# Recognition of a molybdopterin synthase subunit by a helical minibinder

A surface that mixes charged and nonpolar groups poses two problems at once. A binder must cover the hydrocarbon closely enough to displace water, while leaving every polar group either solvated or paired. The site considered here, on the catalytic subunit of molybdopterin synthase from Myxococcia, was such a surface, built from helices, strands and loops.

The target sequence, possibly a single domain of the protein, was: MEITVRYFAAARDLAGCDEEDIRVEAGELSAGAMLEVLAERHPRLRGYVERMRVAINGEFANASASLSTGDVIDVLPPVAGGGPVALVAIRDTPLSLDECLTAVLHPGAGGVALFVGTVRDHADGKPVARLDYEAHPELAEKEATRVLAKITEEMPGVRLAMTHRMGQLRVGDLAVVVAASSAHRGDAFDACRLVIDRVKETVPIWKKEWGPDGEAHWVNLAE

The starting minibinder, 86 residues long, was: MTELEKEILDLLEEMEKGNFSEEKLDKLYDLFAELIEEKGGIPSKVFEAFSNAMLVIYKKYPSEEVYEKIIKIFALPFKVIKPGID

Structure prediction before any mutation:
Amino acid sequence: MEITVRYFAAARDLAGCDEEDIRVEAGELSAGAMLEVLAERHPRLRGYVERMRVAINGEFANASASLSTGDVIDVLPPVAGGGPVALVAIRDTPLSLDECLTAVLHPGAGGVALFVGTVRDHADGKPVARLDYEAHPELAEKEATRVLAKITEEMPGVRLAMTHRMGQLRVGDLAVVVAASSAHRGDAFDACRLVIDRVKETVPIWKKEWGPDGEAHWVNLAE
Amino acid sequence: MTELEKEILDLLEEMEKGNFSEEKLDKLYDLFAELIEEKGGIPSKVFEAFSNAMLVIYKKYPSEEVYEKIIKIFALPFKVIKPGID
Repeated sequence: MEITVRYFAAARDLAGCDEEDIRVEAGELSAGAMLEVLAERHPRLRGYVERMRVAINGEFANASASLSTGDVIDVLPPVAGGGPVALVAIRDTPLSLDECLTAVLHPGAGGVALFVGTVRDHADGKPVARLDYEAHPELAEKEATRVLAKITEEMPGVRLAMTHRMGQLRVGDLAVVVAASSAHRGDAFDACRLVIDRVKETVPIWKKEWGPDGEAHWVNLAE
Repeated sequence: MTELEKEILDLLEEMEKGNFSEEKLDKLYDLFAELIEEKGGIPSKVFEAFSNAMLVIYKKYPSEEVYEKIIKIFALPFKVIKPGID
């Protein structure tokens, strides 16, 4: 099967080309399966392909749509105006402030508030040498999405993004990034604070701190 | 190890090995609540065992009902002990 793939806007930057011809040794191929082929071919697309829009021969299609030899596939970035919970992700790689900021920007945003949680060299008066965040990424994303959605219901017009790091962190590493946008800066600050406070209550992300002597404990658990 | 802690660990092992039901998650919630009331918190080793078991259980039995029960149990320690996230 021979397919022409065209990349637009951010997809073009991630792929490193505007267009290519792809030969796939398959009798049947869905648009979703083709996106996976493209993610393997262009590693920078990995993590983004699920959010890309696809058009087949000029008509938008979903992931289940079938491809035929000679089809032209357009890979486009998502449409502006996604839901008020614009991004929730648990990352095992360094976090990006720009990712969260970009997720909440839109023409109606008059103000954006950002919060960045970093790893400190001490906690509760004790030195900290190393910090681990442990999470079930699927459960953590699901619960964080539910928390953020509730906030957007309480504060209509706010758009929210949150990413949280998992795995081993050193002093100075970014642990969490939160972004909130709104028409006015007051709501953006309020929403950002609410995200931090409420995520700490129910989202199953917990931290383990090691002191300089190698002793470790789970923060906020009984001895 | 107390009798209550042993009961929790035995229940977790049962569910990990495939002897799972939603009612066992309800029992686990009650046992955790009782342990928190008795000791003022959850011992770290018991919480680690619980955390590891829930990863296995949710992967095997993914449903909204299982998810909600698991999250409820995870939230118990934070209701008794102040959050550690900044």

All structures and binding outcomes described here were predicted by computation, and none was measured. Each candidate was made from the best design so far and compared with it.

## The binder's tail and nearby helices

The first candidate carried D86N, which removed a side-chain charge at the binder's C terminus. The starting design had no reliably predicted position on the target, so no partners could be assigned to D86 or any other residue. Following D86N, the modelled complex showed essentially unchanged binding and remained poorly defined.

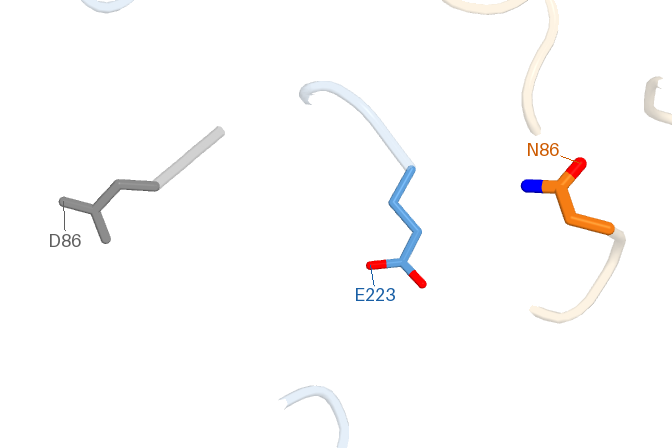
D86N is shown near target E223, with the old binder laid onto the new pose, the old side chain in gray, the new one in orange and target residues in blue. Dashes in these pictures mark polar contacts in a single prediction; the text follows the consensus of the predictions, so the two can differ.

L55H+F78V+K82E put a polar ring in the binder's helix 3, shrank a nonpolar side chain in helix 4 and reversed a charge in the tail. The prediction suggested that these substitutions might leave the binder about equally potent. No definite pose emerged, and the starting design was retained.

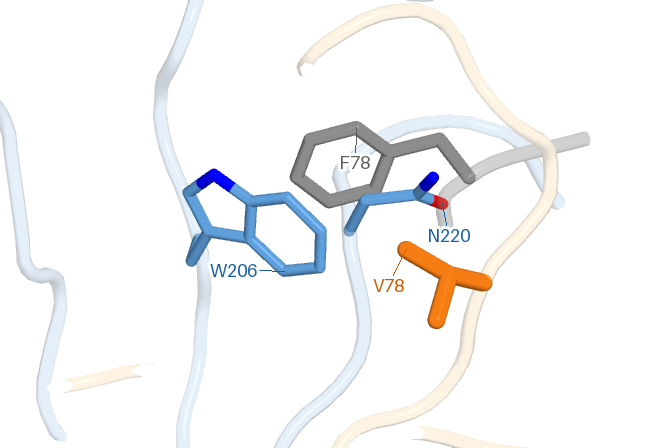
F78V is shown with target W206 and N220, the old binder laid onto the new pose.

I70M+P83H+I85E combined a more flexible side chain in helix 4 with a more polar tail. This variant was expected to bind about as tightly as the starting design. Its placement was also uncertain, and it was set aside.

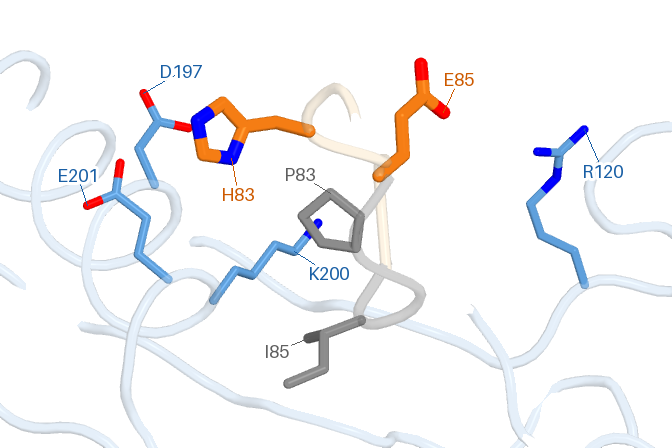
I85E and P83H are shown with target R120, D197, K200 and E201, the old binder laid onto the new pose.

L55K+P83L+G84D added a positive charge to helix 3 and replaced the tail's proline and glycine, both strong influences on backbone shape. Following these substitutions, predicted binding was about the same, still without a settled pose, and the starting design stayed.

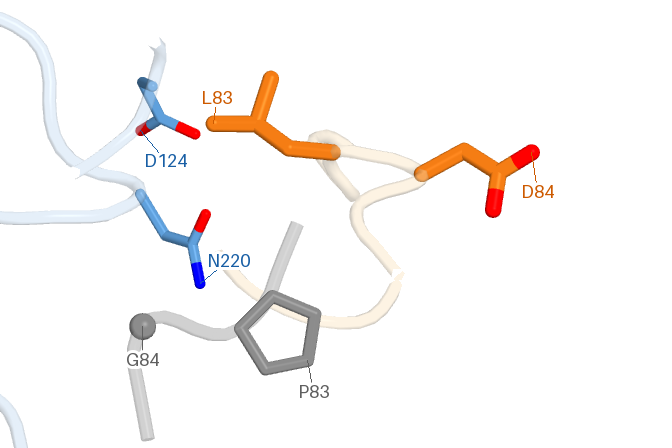
P83L and G84D are shown with target D124 and N220, the old binder laid onto the new pose.

E64Q exchanged a carboxylate near the beginning of helix 4 for a neutral amide of similar size. It was predicted to render the binder less potent. With neither design reliably placed, no contact could explain the loss.

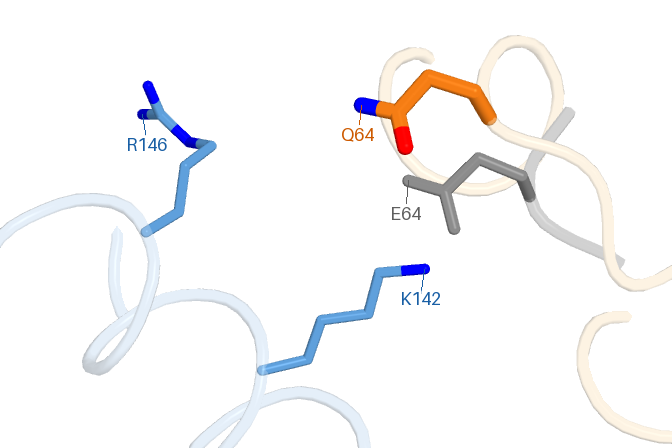
E64Q is shown with target K142 and R146.

F47Y+F74I+I85L added a hydroxyl in helix 3, removed an aromatic ring from helix 4 and changed the branching of a tail side chain. The variant was expected to bind more weakly than the starting design. Its position remained unresolved, and no single substitution could be blamed.

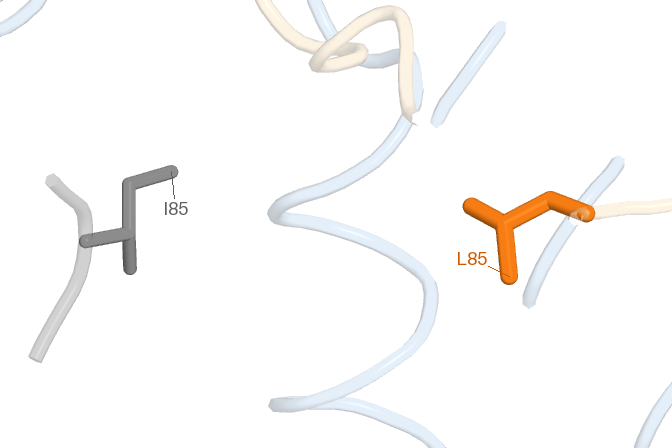
I85L is shown with the old binder laid onto the new pose and no target residue near enough to draw.

I42A+E48Q+E64A trimmed a nonpolar loop residue and removed negative charges from helices 3 and 4. Following these changes, the computed complex showed impaired binding, again with no dependable contacts to interpret. The starting design remained the best so far.

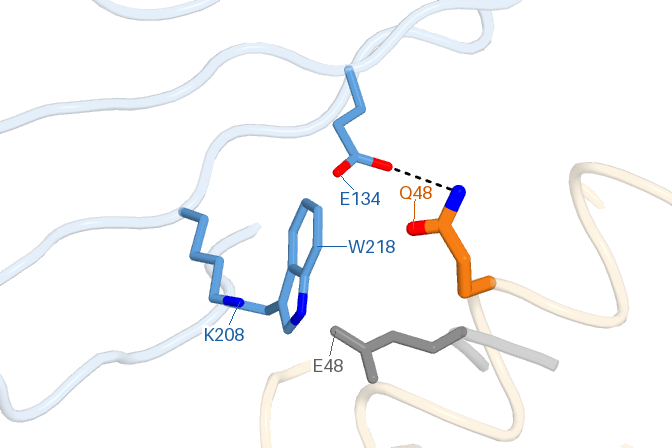
E48Q is shown with target E134, K208 and W218.

## The face formed by helices 3 and 4

L55K was next made alone, replacing a helix 3 leucine that had no assignable partner. The prediction indicated that it might render the binder more potent, and it was carried forward.

The binder now took a defined position, with K55 lying against target H136. Lysine can pack through its methylene groups while keeping its charged tip in water, which may have suited this polar loop better than leucine did. The same substitution had brought no gain alongside P83L+G84D, so those tail changes probably offset it. Histidine at position 55 had been tried only in combination and could not be judged separately.

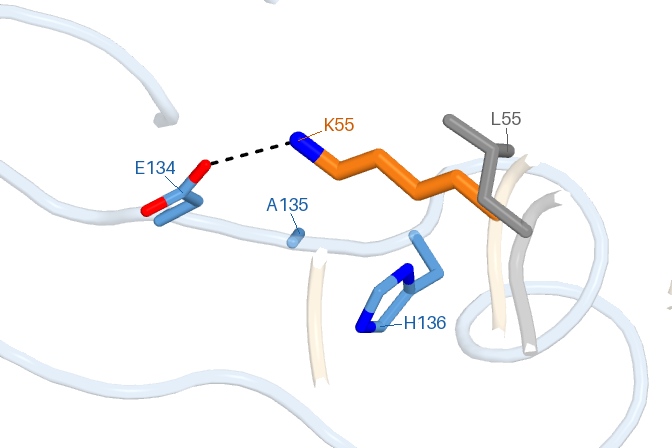
L55K is shown with target E134, A135 and H136.

Y58T replaced a helix 3 tyrosine that rested on target E138 and L139. The variant was expected to bind more weakly than the best design so far, and it was not kept. The defined pose disappeared as well. Threonine was probably too short to cover the same surface, and its branched side chain is also less favorable in a helix.

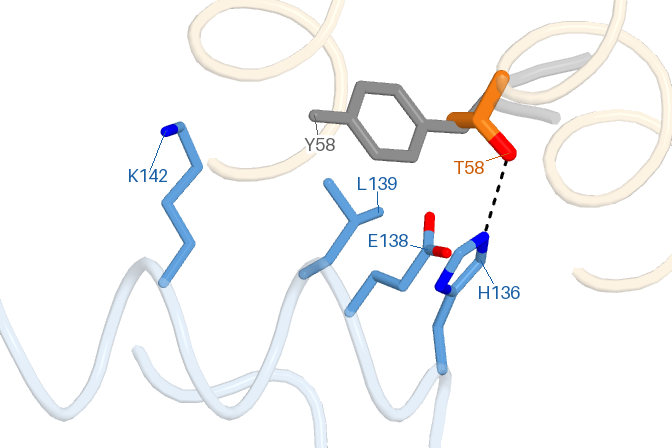
Y58T is shown with target H136, E138, L139 and K142.

K55L+E64R+F78Y altered binder residues across the interface: K55 lay against target H136, E64 formed a salt bridge with target K142, and F78 touched target W206. Following these substitutions, predicted binding was severely impaired, and the candidate was dropped. It no longer had a reliable pose. Restoring leucine undid the earlier gain, and arginine may have repelled K142, although the three effects could not be separated.

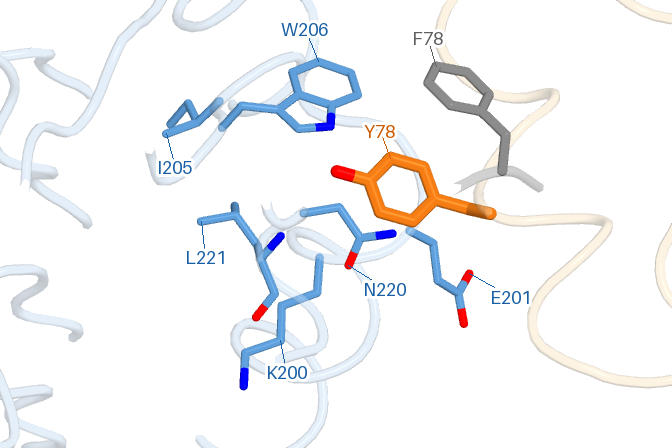
F78Y is shown with target K200, E201, I205, W206, N220 and L221, the variant laid onto the earlier design's pose.

F74Y+P77I+D86N changed helix 4 and the terminus. Binder F74 had contacted target H136, P204 and W206, whereas P77 and D86 had no persistent partners. The set was predicted to render the binder far more potent, and it became the best design so far.

The binder shifted on the target. Y74 kept P204 and W206 but left H136, I77 made no lasting contact, and N86 formed a hydrogen bond to target K207. In helix 3, S51 met target W206, the M54 backbone hydrogen-bonded to target H136, and K55 bonded to the backbone of target A135. Binder Y67 lost its hydrogen bond to the backbone of target E143. The gain may have come from this overall reseating, perhaps helped by removing a proline from a helix. No substitution could be credited alone, and D86N by itself had made no clear difference in the starting design.

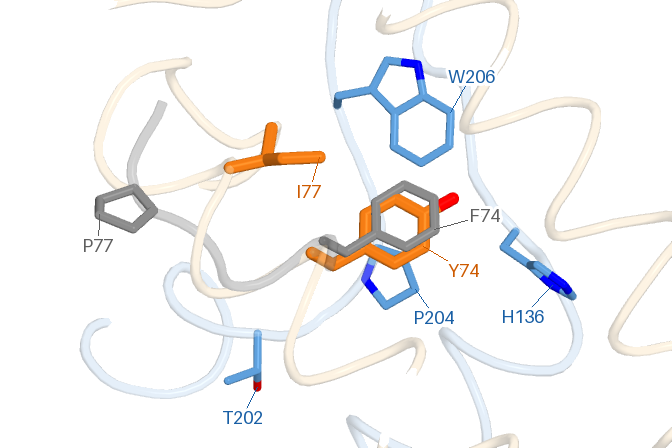
F74Y and P77I are shown with target H136, T202, P204 and W206.

## The target's C-terminal segment

G41N added a side chain to a binder loop position that only grazed target A222. The variant was expected to bind about as tightly as the best design so far, and glycine was retained. N41 did form a hydrogen bond to the backbone of target N220 and lay against L221 and A222. The cost of desolvating the amide or restricting the loop may have cancelled the benefit.

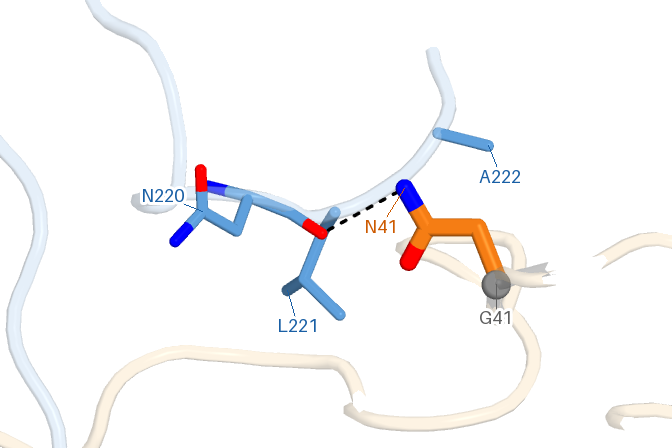
G41N is shown with target N220, L221 and A222.

E34K+S51A+K82G involved three different environments. E34 in helix 2 had no regular contact with the target, and S51 touched target W206. K82 formed a salt bridge with target D124 and held target V219 through packing and a hydrogen bond between backbones. Following these substitutions, the modelled complex showed improved binding, and all three were carried forward.

K34 also lacked a steady partner, A51 stayed on W206, and G82 gave up the lysine's contacts and merely brushed target N220. Elsewhere, binder S44 reached target L221, the I81 backbone hydrogen-bonded to N220, and I85 exchanged target I196 for V203. Binder M54 lost its hydrogen bond to target H136, and Y58 lost its contact there. Glycine may have let the tail settle differently, and alanine suits both a helix and an indole neighbor, but neither explanation was tested alone.

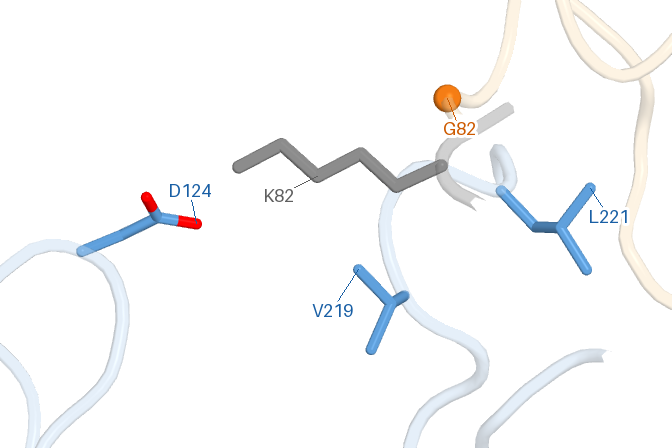
K82G is shown with target D124, V219 and L221.

## The target's L139 helix and nearby strands

E64A removed the binder carboxylate that paired with target K142. It was predicted to render the binder less potent and was not adopted. A64 had no stable partner, and renewed contacts of binder M54 and Y58 with target H136 did not compensate. Loss of the salt bridge was the likely cause, consistent with the poorer result of every earlier candidate that had replaced E64.

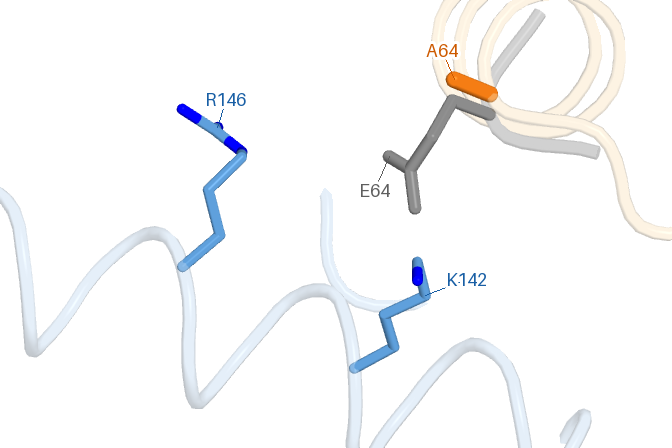
E64A is shown with target K142 and R146.

Y58Q put a flexible amide in place of the ring that lay on target L139. This variant was expected to bind far more weakly, so tyrosine stayed. Q58 still touched L139, but binder I71 replaced I70 against that leucine, and K55 lost its hydrogen bond to the backbone of target A135. Together with Y58T, the result suggested that the broad, rigid ring helped seat both helices in a way that smaller polar residues could not.

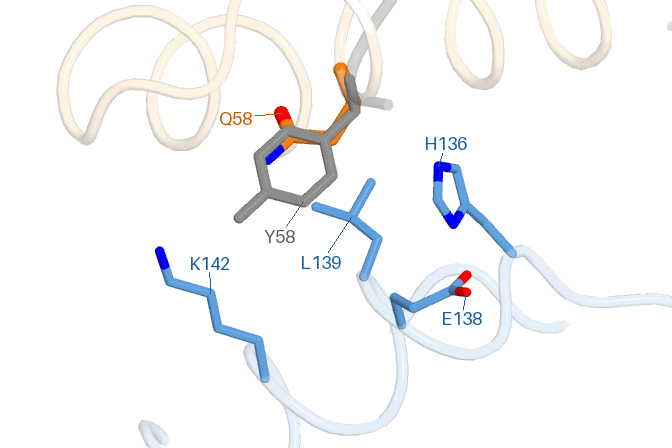
Y58Q is shown with target H136, E138, L139 and K142.

F47Y+E64W+P83W enlarged three binder side chains. F47 had rested on target W206 and L221, E64 had paired with target K142, and P83 had touched target K200. Following these substitutions, the computed complex showed greatly impaired binding, and the candidate was discarded.

Y47 kept the same partners, and W64 lay against K142 without pairing its charge. W83 spread over target H164, V199, K200, V203 and I205, hydrogen-bonding to the backbones of the last two. Binder I85 left target V199 and reached F115 and V176, while Y58 gained a hydrogen bond to K142. The bonds from binder K55 to target A135 and from binder I81 to target N220 were lost. The added bulk apparently did not repay the disrupted polar pairings, although each substitution's share remained unknown.

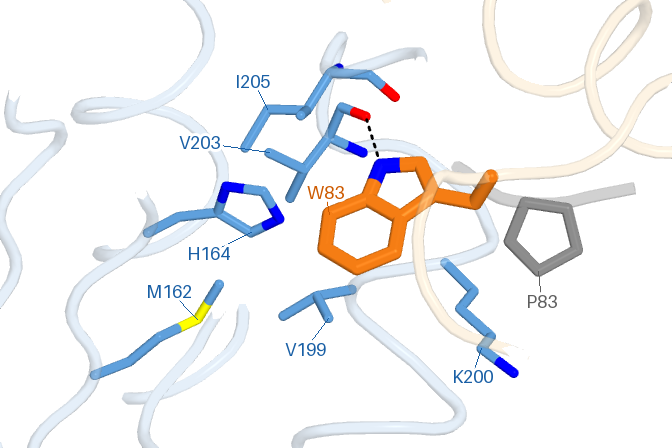
P83W is shown with target M162, H164, V199, K200, V203 and I205, the old binder laid onto the new pose.

## The interface as a whole

The best design overall carried E34K+S51A+L55K+F74Y+P77I+K82G+D86N. It had a confidently modelled interface and was predicted to bind far better than the starting design.

Its sequence was: MTELEKEILDLLEEMEKGNFSEEKLDKLYDLFAKLIEEKGGIPSKVFEAFANAMKVIYKKYPSEEVYEKIIKIYALIFKVIGPGIN

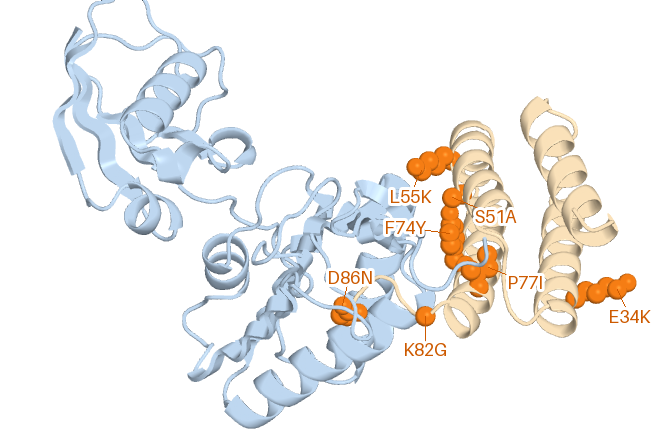
The whole final complex is shown with the target in pale blue, the binder in pale orange and the side chains that differ from the start as orange spheres.

The clearest preferences, each supported by single substitutions, lay along the target's H136 loop and the following helix. The predictions favored lysine at binder position 55 beside target A135 and H136, an aromatic tyrosine at 58 over target L139, and a carboxylate at 64 opposite target K142. Binder Y67 and I70 also covered L139, with Y67 hydrogen-bonding to target E143 and R146.

Across target P204, W206 and L221, the favored design presented a largely nonpolar face made of F47, A51, I71, Y74 and F78. Binder I42, S44 and I81 held the target's C-terminal segment through packing and backbone hydrogen bonds, and E48 bonded to target W218. In the tail, glycine at 82 and proline at 83 preceded a nonpolar I85 against target V199, V203 and I205, and a polar N86 at target K207. These preferences were less certain, because they rested on combined substitutions or on the modelled structure alone.

The predictions argued against removing the negative charge at 64 or trading the ring at 58 for a smaller polar group. They also gave no support to adding contacts for their own sake, since neither asparagine at 41 nor the candidate with tryptophan at 83 improved predicted binding.